User: I'm looking at a 73-residue minibinder against a DUF488 domain-containing protein from Alphaproteobacteria. How does the starting design sit on it?
Target sequence: MTAPILTIGYEGCTIDGVVAALRDAGTELLIDVRAVPQSRKPGFSKRQLAAGLDEAGIRYVHLVGLGTPKPGRDAARAGKTDRMEAIFREHMTSDRAQADLAQARGLARTARVCLLCFERDPAQCHRRLVAEMVQAETGQDILHLHA
Starting binder sequence: QRLSEEEFDDIYDRIQELFEAGDGGDEEILELMRRLARNPRDMQDFMDSMTPPDPEARRRLEAFYRRVQRELQ

Predicted complex (target, then binder):
Amino acid sequence: MTAPILTIGYEGCTIDGVVAALRDAGTELLIDVRAVPQSRKPGFSKRQLAAGLDEAGIRYVHLVGLGTPKPGRDAARAGKTDRMEAIFREHMTSDRAQADLAQARGLARTARVCLLCFERDPAQCHRRLVAEMVQAETGQDILHLHA
Amino acid sequence: QRLSEEEFDDIYDRIQELFEAGDGGDEEILELMRRLARNPRDMQDFMDSMTPPDPEARRRLEAFYRRVQRELQ
């Protein structure tokens, strides 16, 4: 049986709630797809997040090439999801993004992975596009977690 | 006193770009890091979150950090 690709957003969530959701789903590896892995919400900056996951037995990797460039993040904050997606798709043609996508695909074949970004609704977040790009190669189902 | 999230993102993105472009940009990196240093929490958040492209870039980042910290004394 092929494990799904998991995704999660932490908007409106605590670190304890997110870690619990990841554990309950059997997550082995969190892939952080934020361009800037920083948050004023406690526990979600890169170092803090990696430490909290390590305590729960979940591995962590940050693939910065899978993050949305600044103009795309600006579009997302303005509610312009179509513009954000167009910018992100163009970014994904770059060498760095392709290298990180290849890594994500490889990790997804060997571990139960979860993609993390901020937005609660995956339809408003680039993580949905990343999950679909991994699925296009691996054939895995996608499951969007909610904490 | 703390940078807004948008201000932090702008600084982060620019420094990351300068590091990925290779050597150079020292004065701009230092100026941006001085802005981070105005609040120790912003500087710490930046140092914890930065992903230098290679070990030489990491050493260079740490040297900038040390230089800015000495200026504050």
């Amino acid at each position: 049986m092929t494990a799904p690709i998991l995704t999660i957003g932490y908007e409106g969530c605590t670190i304890d709630g997110v870690v619990a959701a990841l554990r309950d789903a059997g997550t082995e590896l969190l892939i952080d797809v934020r361009a800037v892995p920083q948050s004023r919400k406690p526990g979600f900056s890169k170092r803090q997040l990696a430490a909290g996951l390590d305590e729960a037995g979940i591995r962590y990797v940050h693939l910065v090439g899978l993050g949305t460039p600044k103009p795309g993040r600006d579009a997302a904050r303005a509610g312009k999801t179509d513009r954000m997606e167009a910018i992100f798709r163009e970014h994904m043609t770059s060498d760095r993004a392709q290298a990180d996508l290849a890594q994500a695909r490889g990790l997804a074949r060997t571990a139960r992975v979860c993609l993390l970004c901020f937005e609660r609704d995956p339809a408003q977040c680039h993580r949905r596009l990343v999950a679909e790009m991994v699925q296009a190669e691996t054939g895995q189902d996608i499951l969007h977690l909610h904490a | 006193q703390r940078l807004s999230e948008e201000e932090f993102d702008d600084i982060y993105d620019r420094i990351q770009e300068l590091f990925e472009a290779g050597d150079g940009g020292d004065e701009e990196i230092l100026e941006l890091m001085r802005r981070l240093a105005r609040n120790p929490r912003d500087m710490q958040d930046f140092m914890d979150s930065m992903t230098p492209p290679d070990p030489e870039a990491r050493r260079r980042l740490e040297a900038f950090y040390r230089r800015v910290q000495r200026e504050l004394q």

Reply: Its first helix lies along the target, with F8 and Y12 packing on a loop around V36, P37 and Q38, while D9, D10 and D13 form salt bridges with R77, K70 and R73. The third helix adds D45 and S49, which hydrogen-bond to Q38, and D48, which forms a salt bridge with R47. Near the binder's N-terminus, R2 and E5 pack on target R40. So an acidic binder faces a basic surface. Both the complexes and the binding outcomes we'll discuss are computed from models, not measured in a lab.

User: Let's start in helix 1. Does Y12->H make the binder bind the target better?

Reply: Yes, binding is predicted to go up, so H12 joins the baseline. Y12 packs on target V36 and P37, whereas H12 keeps only V36, so the direct contact actually shrinks. The gains are elsewhere: binder E5 hydrogen-bonds to the backbone of R40, D48's backbone hydrogen-bonds to K46, and T51 packs on V64. D45 loses its hydrogen bond to Q38, and T51 loses those to K46 and H62. The smaller ring may let the neighbors settle better, but that is an inference.

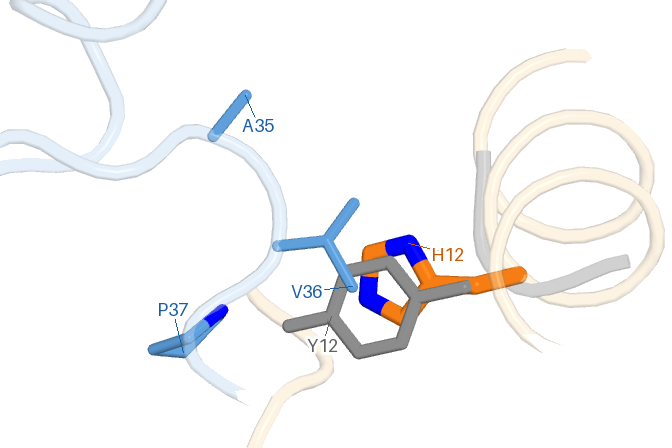
Y12->H beside target residues A35, V36 and P37, with the old side chain in gray, the new one in orange and the target in blue. Dashes in these pictures mark polar contacts in a single prediction; the text counts only contacts that most of the models share.

User: Would E5->Q, also in helix 1, bind more tightly or more loosely than the baseline?

Reply: Neither; it is predicted to bind about as well, and the baseline keeps E5. Q5 still packs on target R40 and hydrogen-bonds to its backbone, and it adds a hydrogen bond to the backbone of Q38. Binder D45 also gains a salt bridge with R40. Against that, D9 loses its salt bridges with R73 and R77, and D48's backbone loses K46. These changes plausibly offset one another.

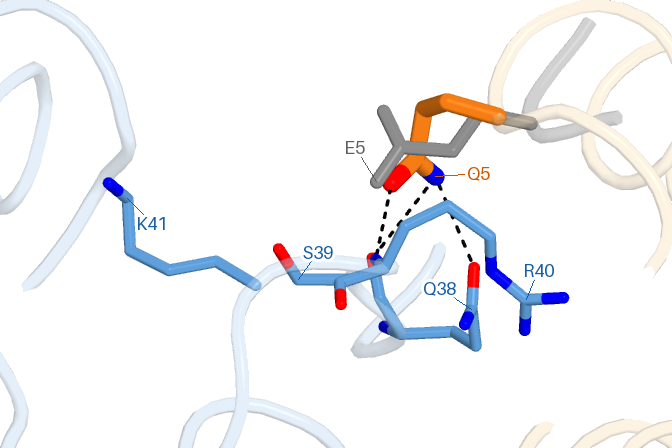
E5->Q near target residues Q38, S39, R40 and K41.

User: Now helix 3. Answer with up, down, or flat: how does S49->N affect binding?

Reply: Down, by prediction, so S49 stays. S49 packs on target P37 and Q38, and N49 holds on to P37 only. Asparagine is larger than serine, and the likely reading is that this spot has little use for the extra bulk.

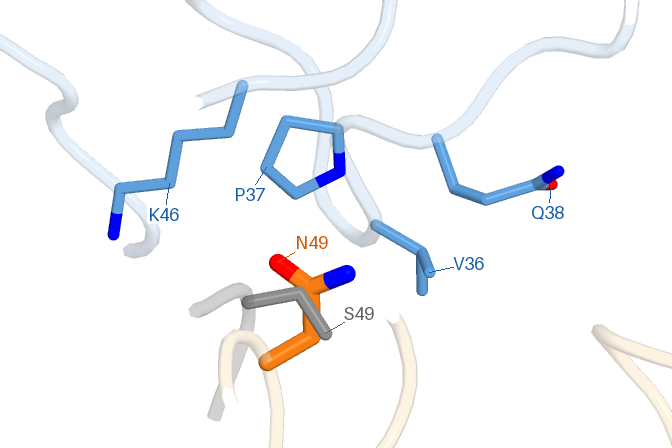
S49->N near target residues V36, P37, Q38 and K46.

User: One residue back, would D48->N be a gain or a loss for binding to the target?

Reply: A loss, according to the model, and D48 is kept. The aspartate packs on target R47 and forms a salt bridge with it, while its backbone hydrogen-bonds to K46. N48 still packs on R47, but both of the other contacts disappear. D45 picks up a hydrogen bond to Q38, and D13 stops packing on K70. The probable reason is charge: a neutral amide can't form a salt bridge with an arginine.

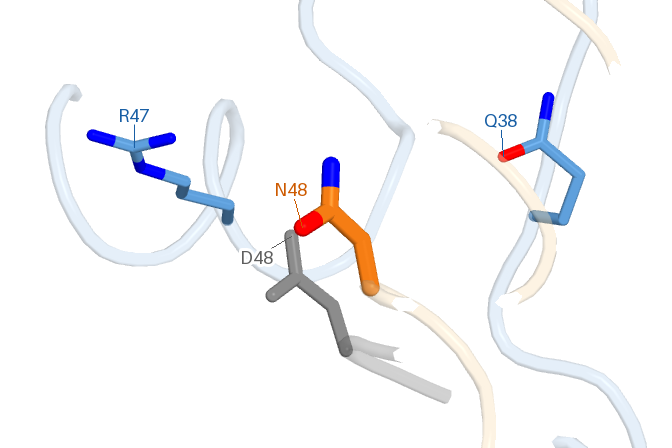
D48->N beside target residues Q38 and R47.

User: I'm planning to introduce S4->Y/H12->I/S49->L together. What happens to binding?

Reply: Binding is predicted to decrease sharply, and the baseline is unchanged. Before the swap, S4 makes only slight contact with target R40, H12 packs on V36, and S49 packs on P37 and Q38. The model can't place any of the three new side chains with confidence, so there are no reliable new contacts to explain the drop. Nor can the blame be divided among the three mutations.

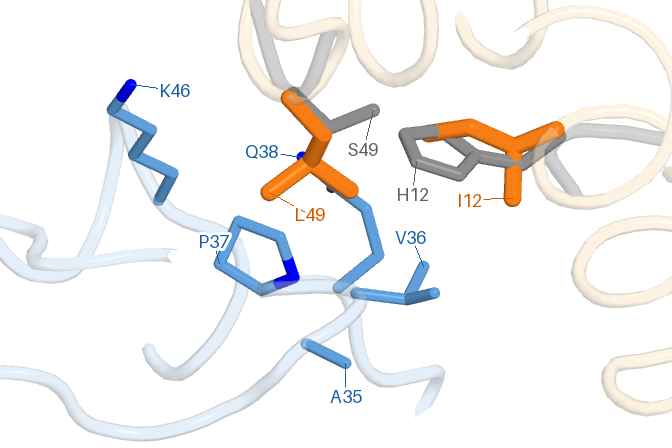
H12->I and S49->L laid onto the earlier design's pose, near target residues A35, V36, P37, Q38 and K46.

User: What about a residue further along helix 1: does E17->R make the binder bind better?

Reply: Yes, the prediction is that binding improves, and R17 joins H12 in the baseline. Neither E17 nor R17 has a lasting contact with the target, so the interface doesn't explain the gain. It reverses a charge away from the contact surface, and the cause stays open.

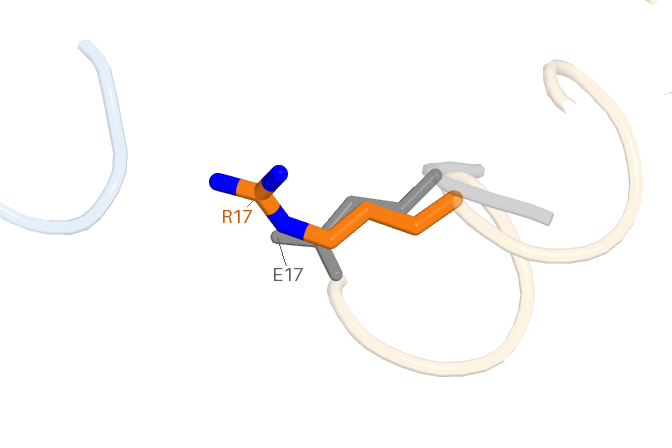
E17->R, with no target residue close enough to be drawn.

User: Would the R2->P/Q44->D/S49->D variant bind more tightly or more loosely than this baseline?

Reply: Much more loosely, by prediction, so none of it is kept. R2 packs on target R40 despite their matching charges; P2 makes no steady contact. Q44 has only a slight contact with R47, and D44 has none. D49 packs on both P37 and Q38, where S49 now has just P37, and D45 gains a salt bridge with R40. Yet the backbone hydrogen bonds from L3 to R40 and from D48 to K46 are gone, as is T51's packing on V64. Those losses may outweigh the gains, though the variant can't say which mutation causes them.

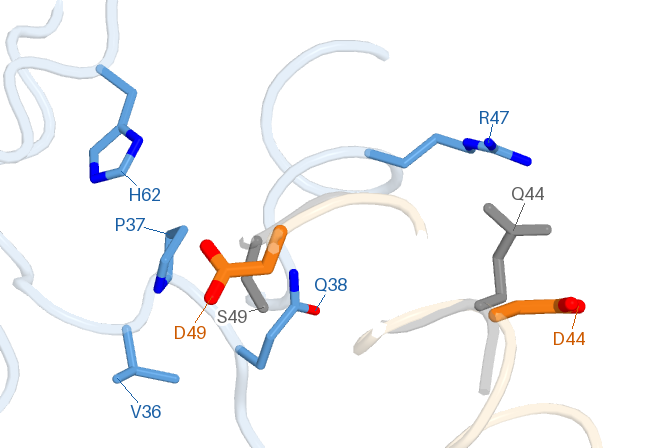
Q44->D and S49->D near target residues V36, P37, Q38, R47 and H62.

User: Up, down, or flat: how does E6->R/D23->P/F64->L affect binding?

Reply: Up, in the model's estimate, and all three mutations enter the baseline alongside H12 and R17. E6, in helix 1, only grazes target R77. R6 packs on R77, although it brings a positive charge close to both K70 and R77. D23, in a loop, and F64, in helix 4, have no steady target contact before or after the change. With three mutations made at once, the source of the gain is unknown, and like charges meeting at R6 would not be an obvious one.

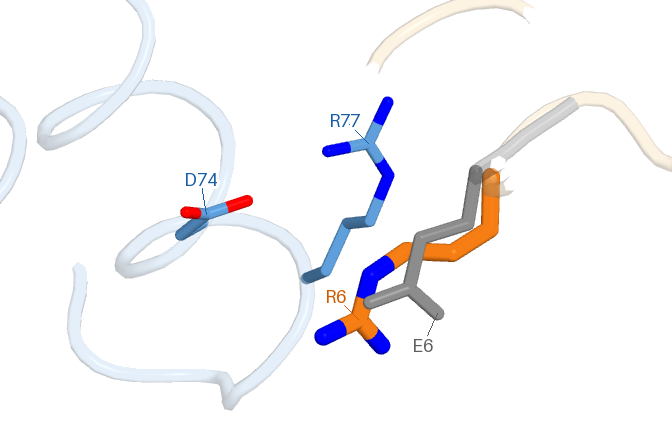
E6->R beside target residues D74 and R77.

User: Would D9->W be a gain or a loss?

Reply: A large loss, as predicted, and D9 stays. It packs on target K70 and R77 and forms salt bridges with R73 and R77, which seems to outweigh having acidic D74 nearby. The model has no confident position for W9. Tryptophan is bulky and uncharged, so it can't replace those salt bridges, which probably accounts for at least part of the drop.

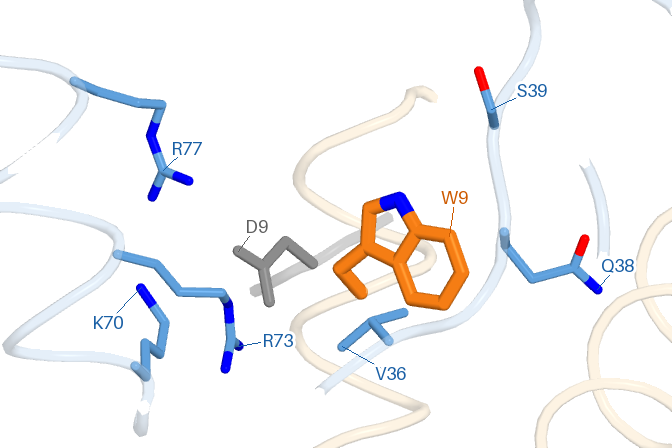
D9->W near target residues V36, Q38, S39, K70, R73 and R77.

User: Back to position 48, this time keeping the charge. If I introduce D48->E, what happens to binding?

Reply: Binding is predicted to fall a long way, so D48 stays. E48 still packs on target R47 and keeps the salt bridge, but the backbone hydrogen bond to K46 is lost. Nearby, D45 trades its hydrogen bond to S45 for one to Q38, and D42 gains a salt bridge with R40. Charge alone is evidently not enough in this model; glutamate's extra length may disturb the local fit.

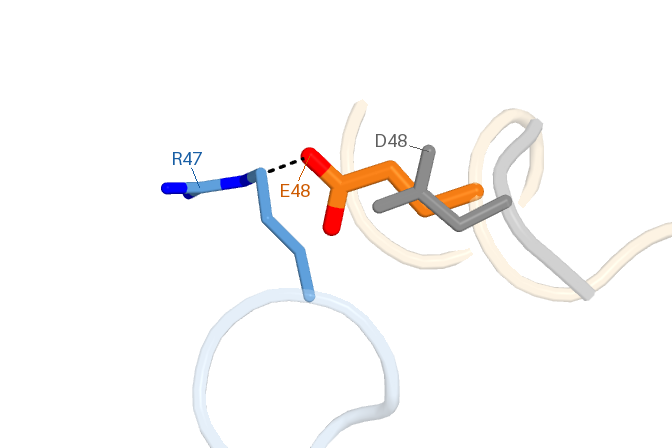
D48->E beside target residue R47.

User: Does E5->N/R6->L/D45->L make the binder bind better?

Reply: No, it is predicted to bind far worse, and the baseline holds. The binder also moves to a different pose. E5 leaves S39 and R40 on the target, and N5 instead contacts A50, D54, I58, R59 and Y60. R6 leaves R77, with L6 packing on R47 and A51. D45 gives up Q38 and S45, and L45 packs on L29, R59 and V61. Removing two acidic side chains may weaken the hold on the basic site, but the three effects can't be separated.

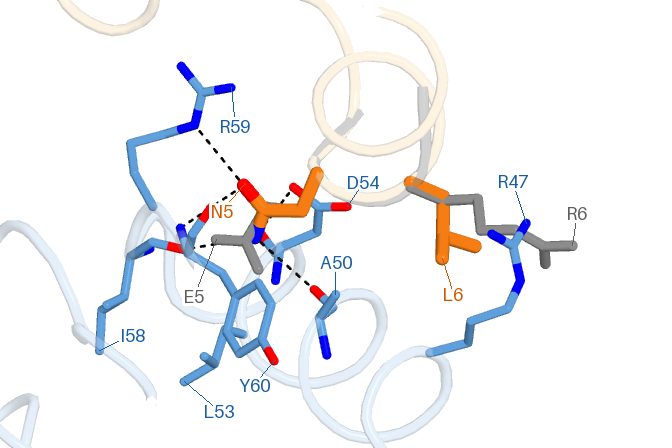
E5->N and R6->L in the new pose, with the old binder laid onto it, near target residues R47, A50, L53, D54, I58, R59 and Y60.

User: Would R2->Q/F8->L/D48->R bind more tightly or more loosely than the baseline?

Reply: Far more loosely, if the prediction holds, so all three are dropped. In the baseline, R2 packs on target R40, F8 packs on V36 and Q38, and D48 has its contacts with K46 and R47. None of the replacements is placed confidently. R48 would set a positive charge where D48 pairs with R47, a likely source of repulsion, but the other two mutations could contribute as well.

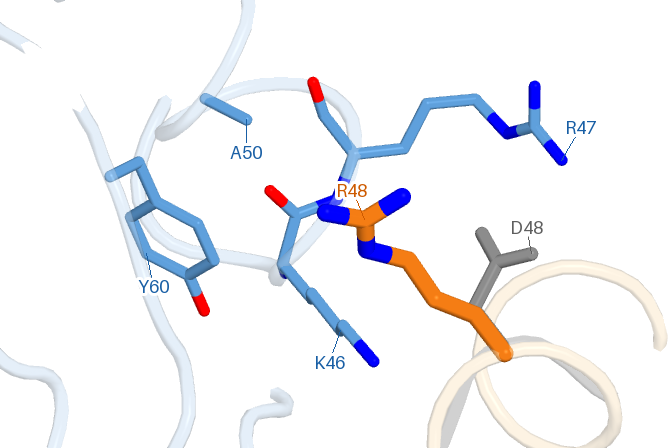
D48->R laid onto the earlier design's pose, near target residues K46, R47, A50 and Y60.

User: Up, down, or flat: how about D9->E, which keeps the acid?

Reply: Down, and by a lot in the prediction, so D9 remains. E9 retains the salt bridges with target R73 and R77, but it packs on V36 and R73 instead of K70 and R77. Some contacts appear elsewhere: D10 packs on K70, D13 exchanges its packing on K70 for a salt bridge with R73, and E20 forms a salt bridge with R96. Helix 3 loses D45's hydrogen bond to S45 and the one from D48's backbone to K46. The longer acid probably doesn't fit as well as aspartate.

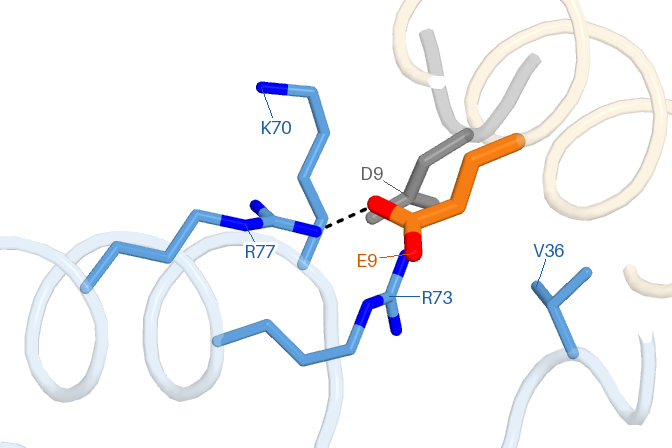
D9->E near target residues V36, K70, R73 and R77.

User: Would F8->W/H12->D/D48->E be a gain or a loss?

Reply: A heavy loss, by prediction, and nothing carries over. F8 packs on target V36 and Q38, H12 on V36, and D48 on R47, but the model can't settle any of the new side chains. D48->E alone is already predicted to be far worse, so it could account for much of this. What W8 and D12 contribute remains unknown.

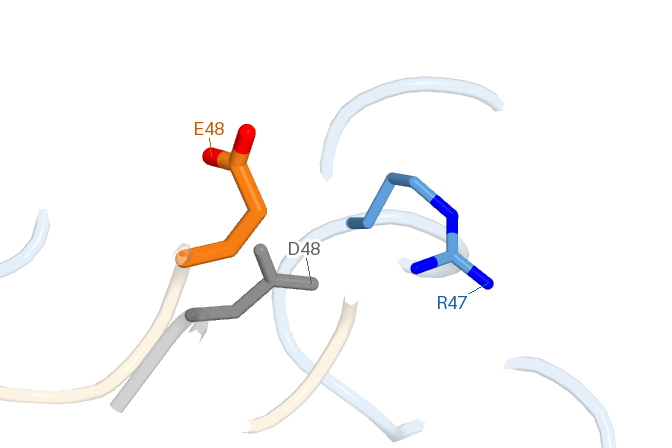
D48->E, from the triple variant, beside target residue R47.

User: I'm planning to introduce F8->R/D10->A/S49->N. What happens to binding?

Reply: Binding is expected to drop steeply, so the baseline stands. F8 packs on target V36 and Q38, D10 forms a salt bridge with K70, and S49 packs on P37. Again, no new side chain has a trustworthy position. S49->N is predicted to hurt by itself, and A10 can't form a salt bridge, but the shares can't be divided.

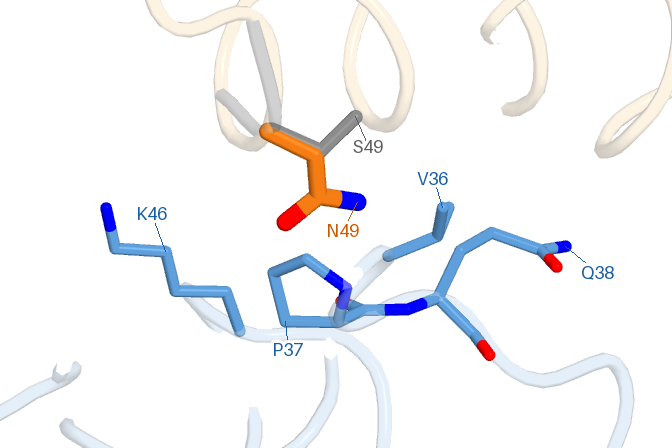
S49->N laid onto the earlier design's pose, near target residues V36, P37, Q38 and K46.

User: Does D48->Q do any better at holding R47?

Reply: No, the predicted binding is far worse, and D48 stays. Q48 packs on target K46 and R47 and hydrogen-bonds to R47's backbone. What it lacks is the salt bridge with R47 and the backbone hydrogen bond to K46. Being neutral, glutamine can't supply that salt bridge, which is the likeliest reason.

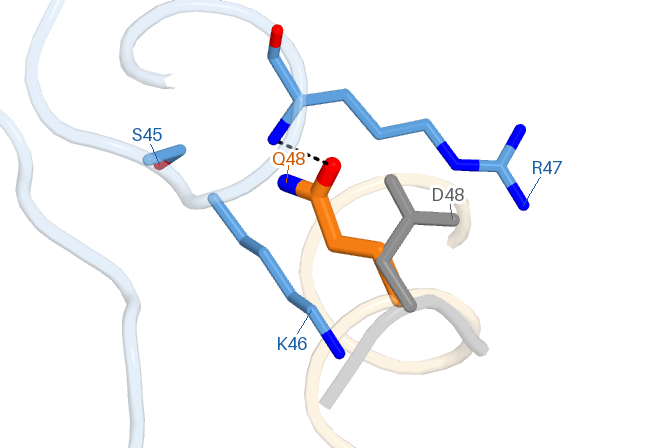
D48->Q near target residues S45, K46 and R47.

User: Would H12->Y/R41->E/M43->F bind more tightly or more loosely than the baseline?

Reply: More loosely, the model suggests, so it isn't adopted. Y12 packs on target V36, just as H12 does. R41, in helix 3, hydrogen-bonds to target Q48, and E41 has no steady contact. Position 43 doesn't touch the target either way. Losing R41's hydrogen bond may matter, but restoring the tyrosine could too.

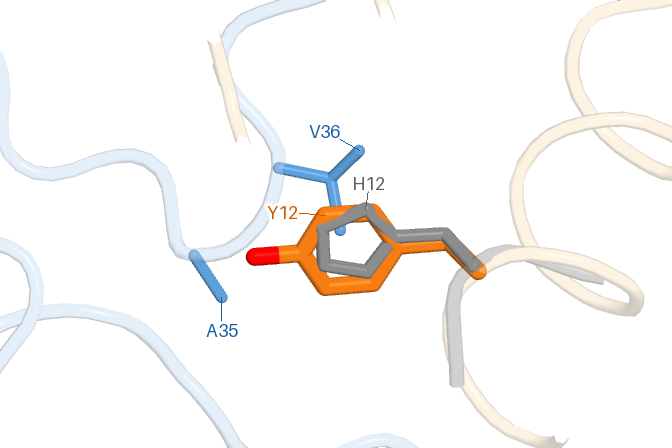
H12->Y beside target residues A35 and V36.

User: Up, down, or flat: how does D45->I affect binding?

Reply: Down, in the prediction, and D45 is retained. It packs on target Q38 and hydrogen-bonds to S45; I45 packs on R40 instead, and the whole pose shifts. E5 swaps its hydrogen bond to R40's backbone for a salt bridge with R40. F8 loses V36 while gaining contacts with Q38 and R40, and D9 no longer packs on K70. A greasy side chain can't replace the polar contact with S45, which probably contributes.

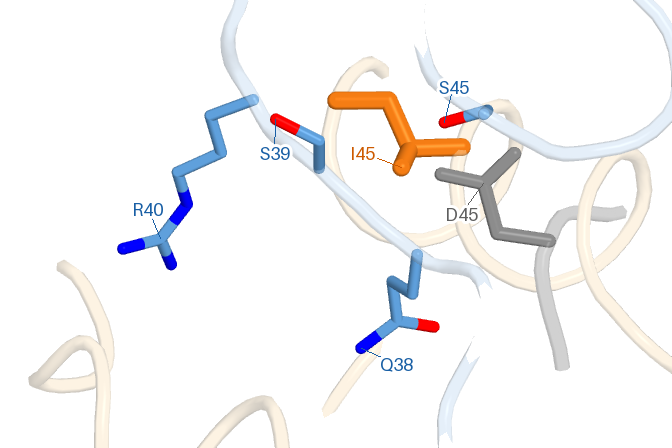
D45->I near target residues Q38, S39, R40 and S45.

User: So which design comes out on top, and what does this target want from a binder?

Reply: The best is the baseline carrying Y12->H, E17->R and E6->R/D23->P/F64->L, predicted to bind far better than the starting design.
Final binder sequence: QRLSEREFDDIHDRIQRLFEAGPGGDEEILELMRRLARNPRDMQDFMDSMTPPDPEARRRLEALYRRVQRELQ

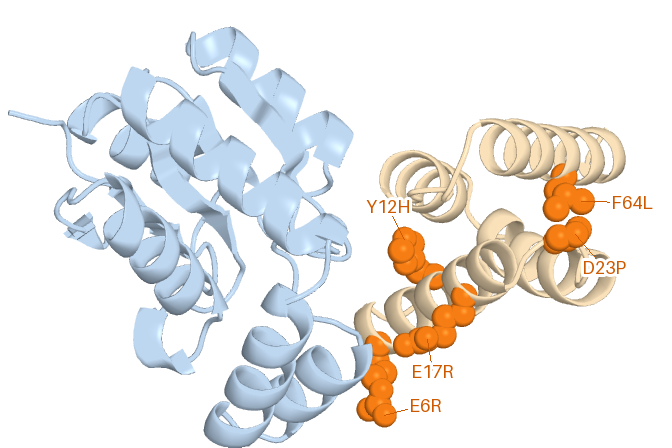
The whole final complex, with the target in pale blue, the binder in pale orange and the changed side chains as orange spheres.

The predictions favor short acids facing the target's basic residues. Position 48 wants aspartate against R47: asparagine, glutamine and glutamate all lose when tested alone. Position 9 wants aspartate against R73 and R77, since glutamate and tryptophan each cost a lot. So avoid assuming that one acid can stand in for the other. Position 45 also favors aspartate over isoleucine, near Q38 and S45.

Position 49 favors small serine against P37; asparagine loses alone, while leucine and aspartate fail only in groups. At position 12, histidine beats tyrosine in the one clean comparison. Position 5 is more forgiving, as glutamine matches glutamate.

Other lessons are less certain. F8 on V36 and Q38, D10 on K70 and R2 on R40 are worth keeping, but their replacements were only tried alongside other mutations. The gain that came with R6 can't be assigned to it. And R17 is a reminder that a helpful mutation may lie off the interface, for reasons the contacts don't show.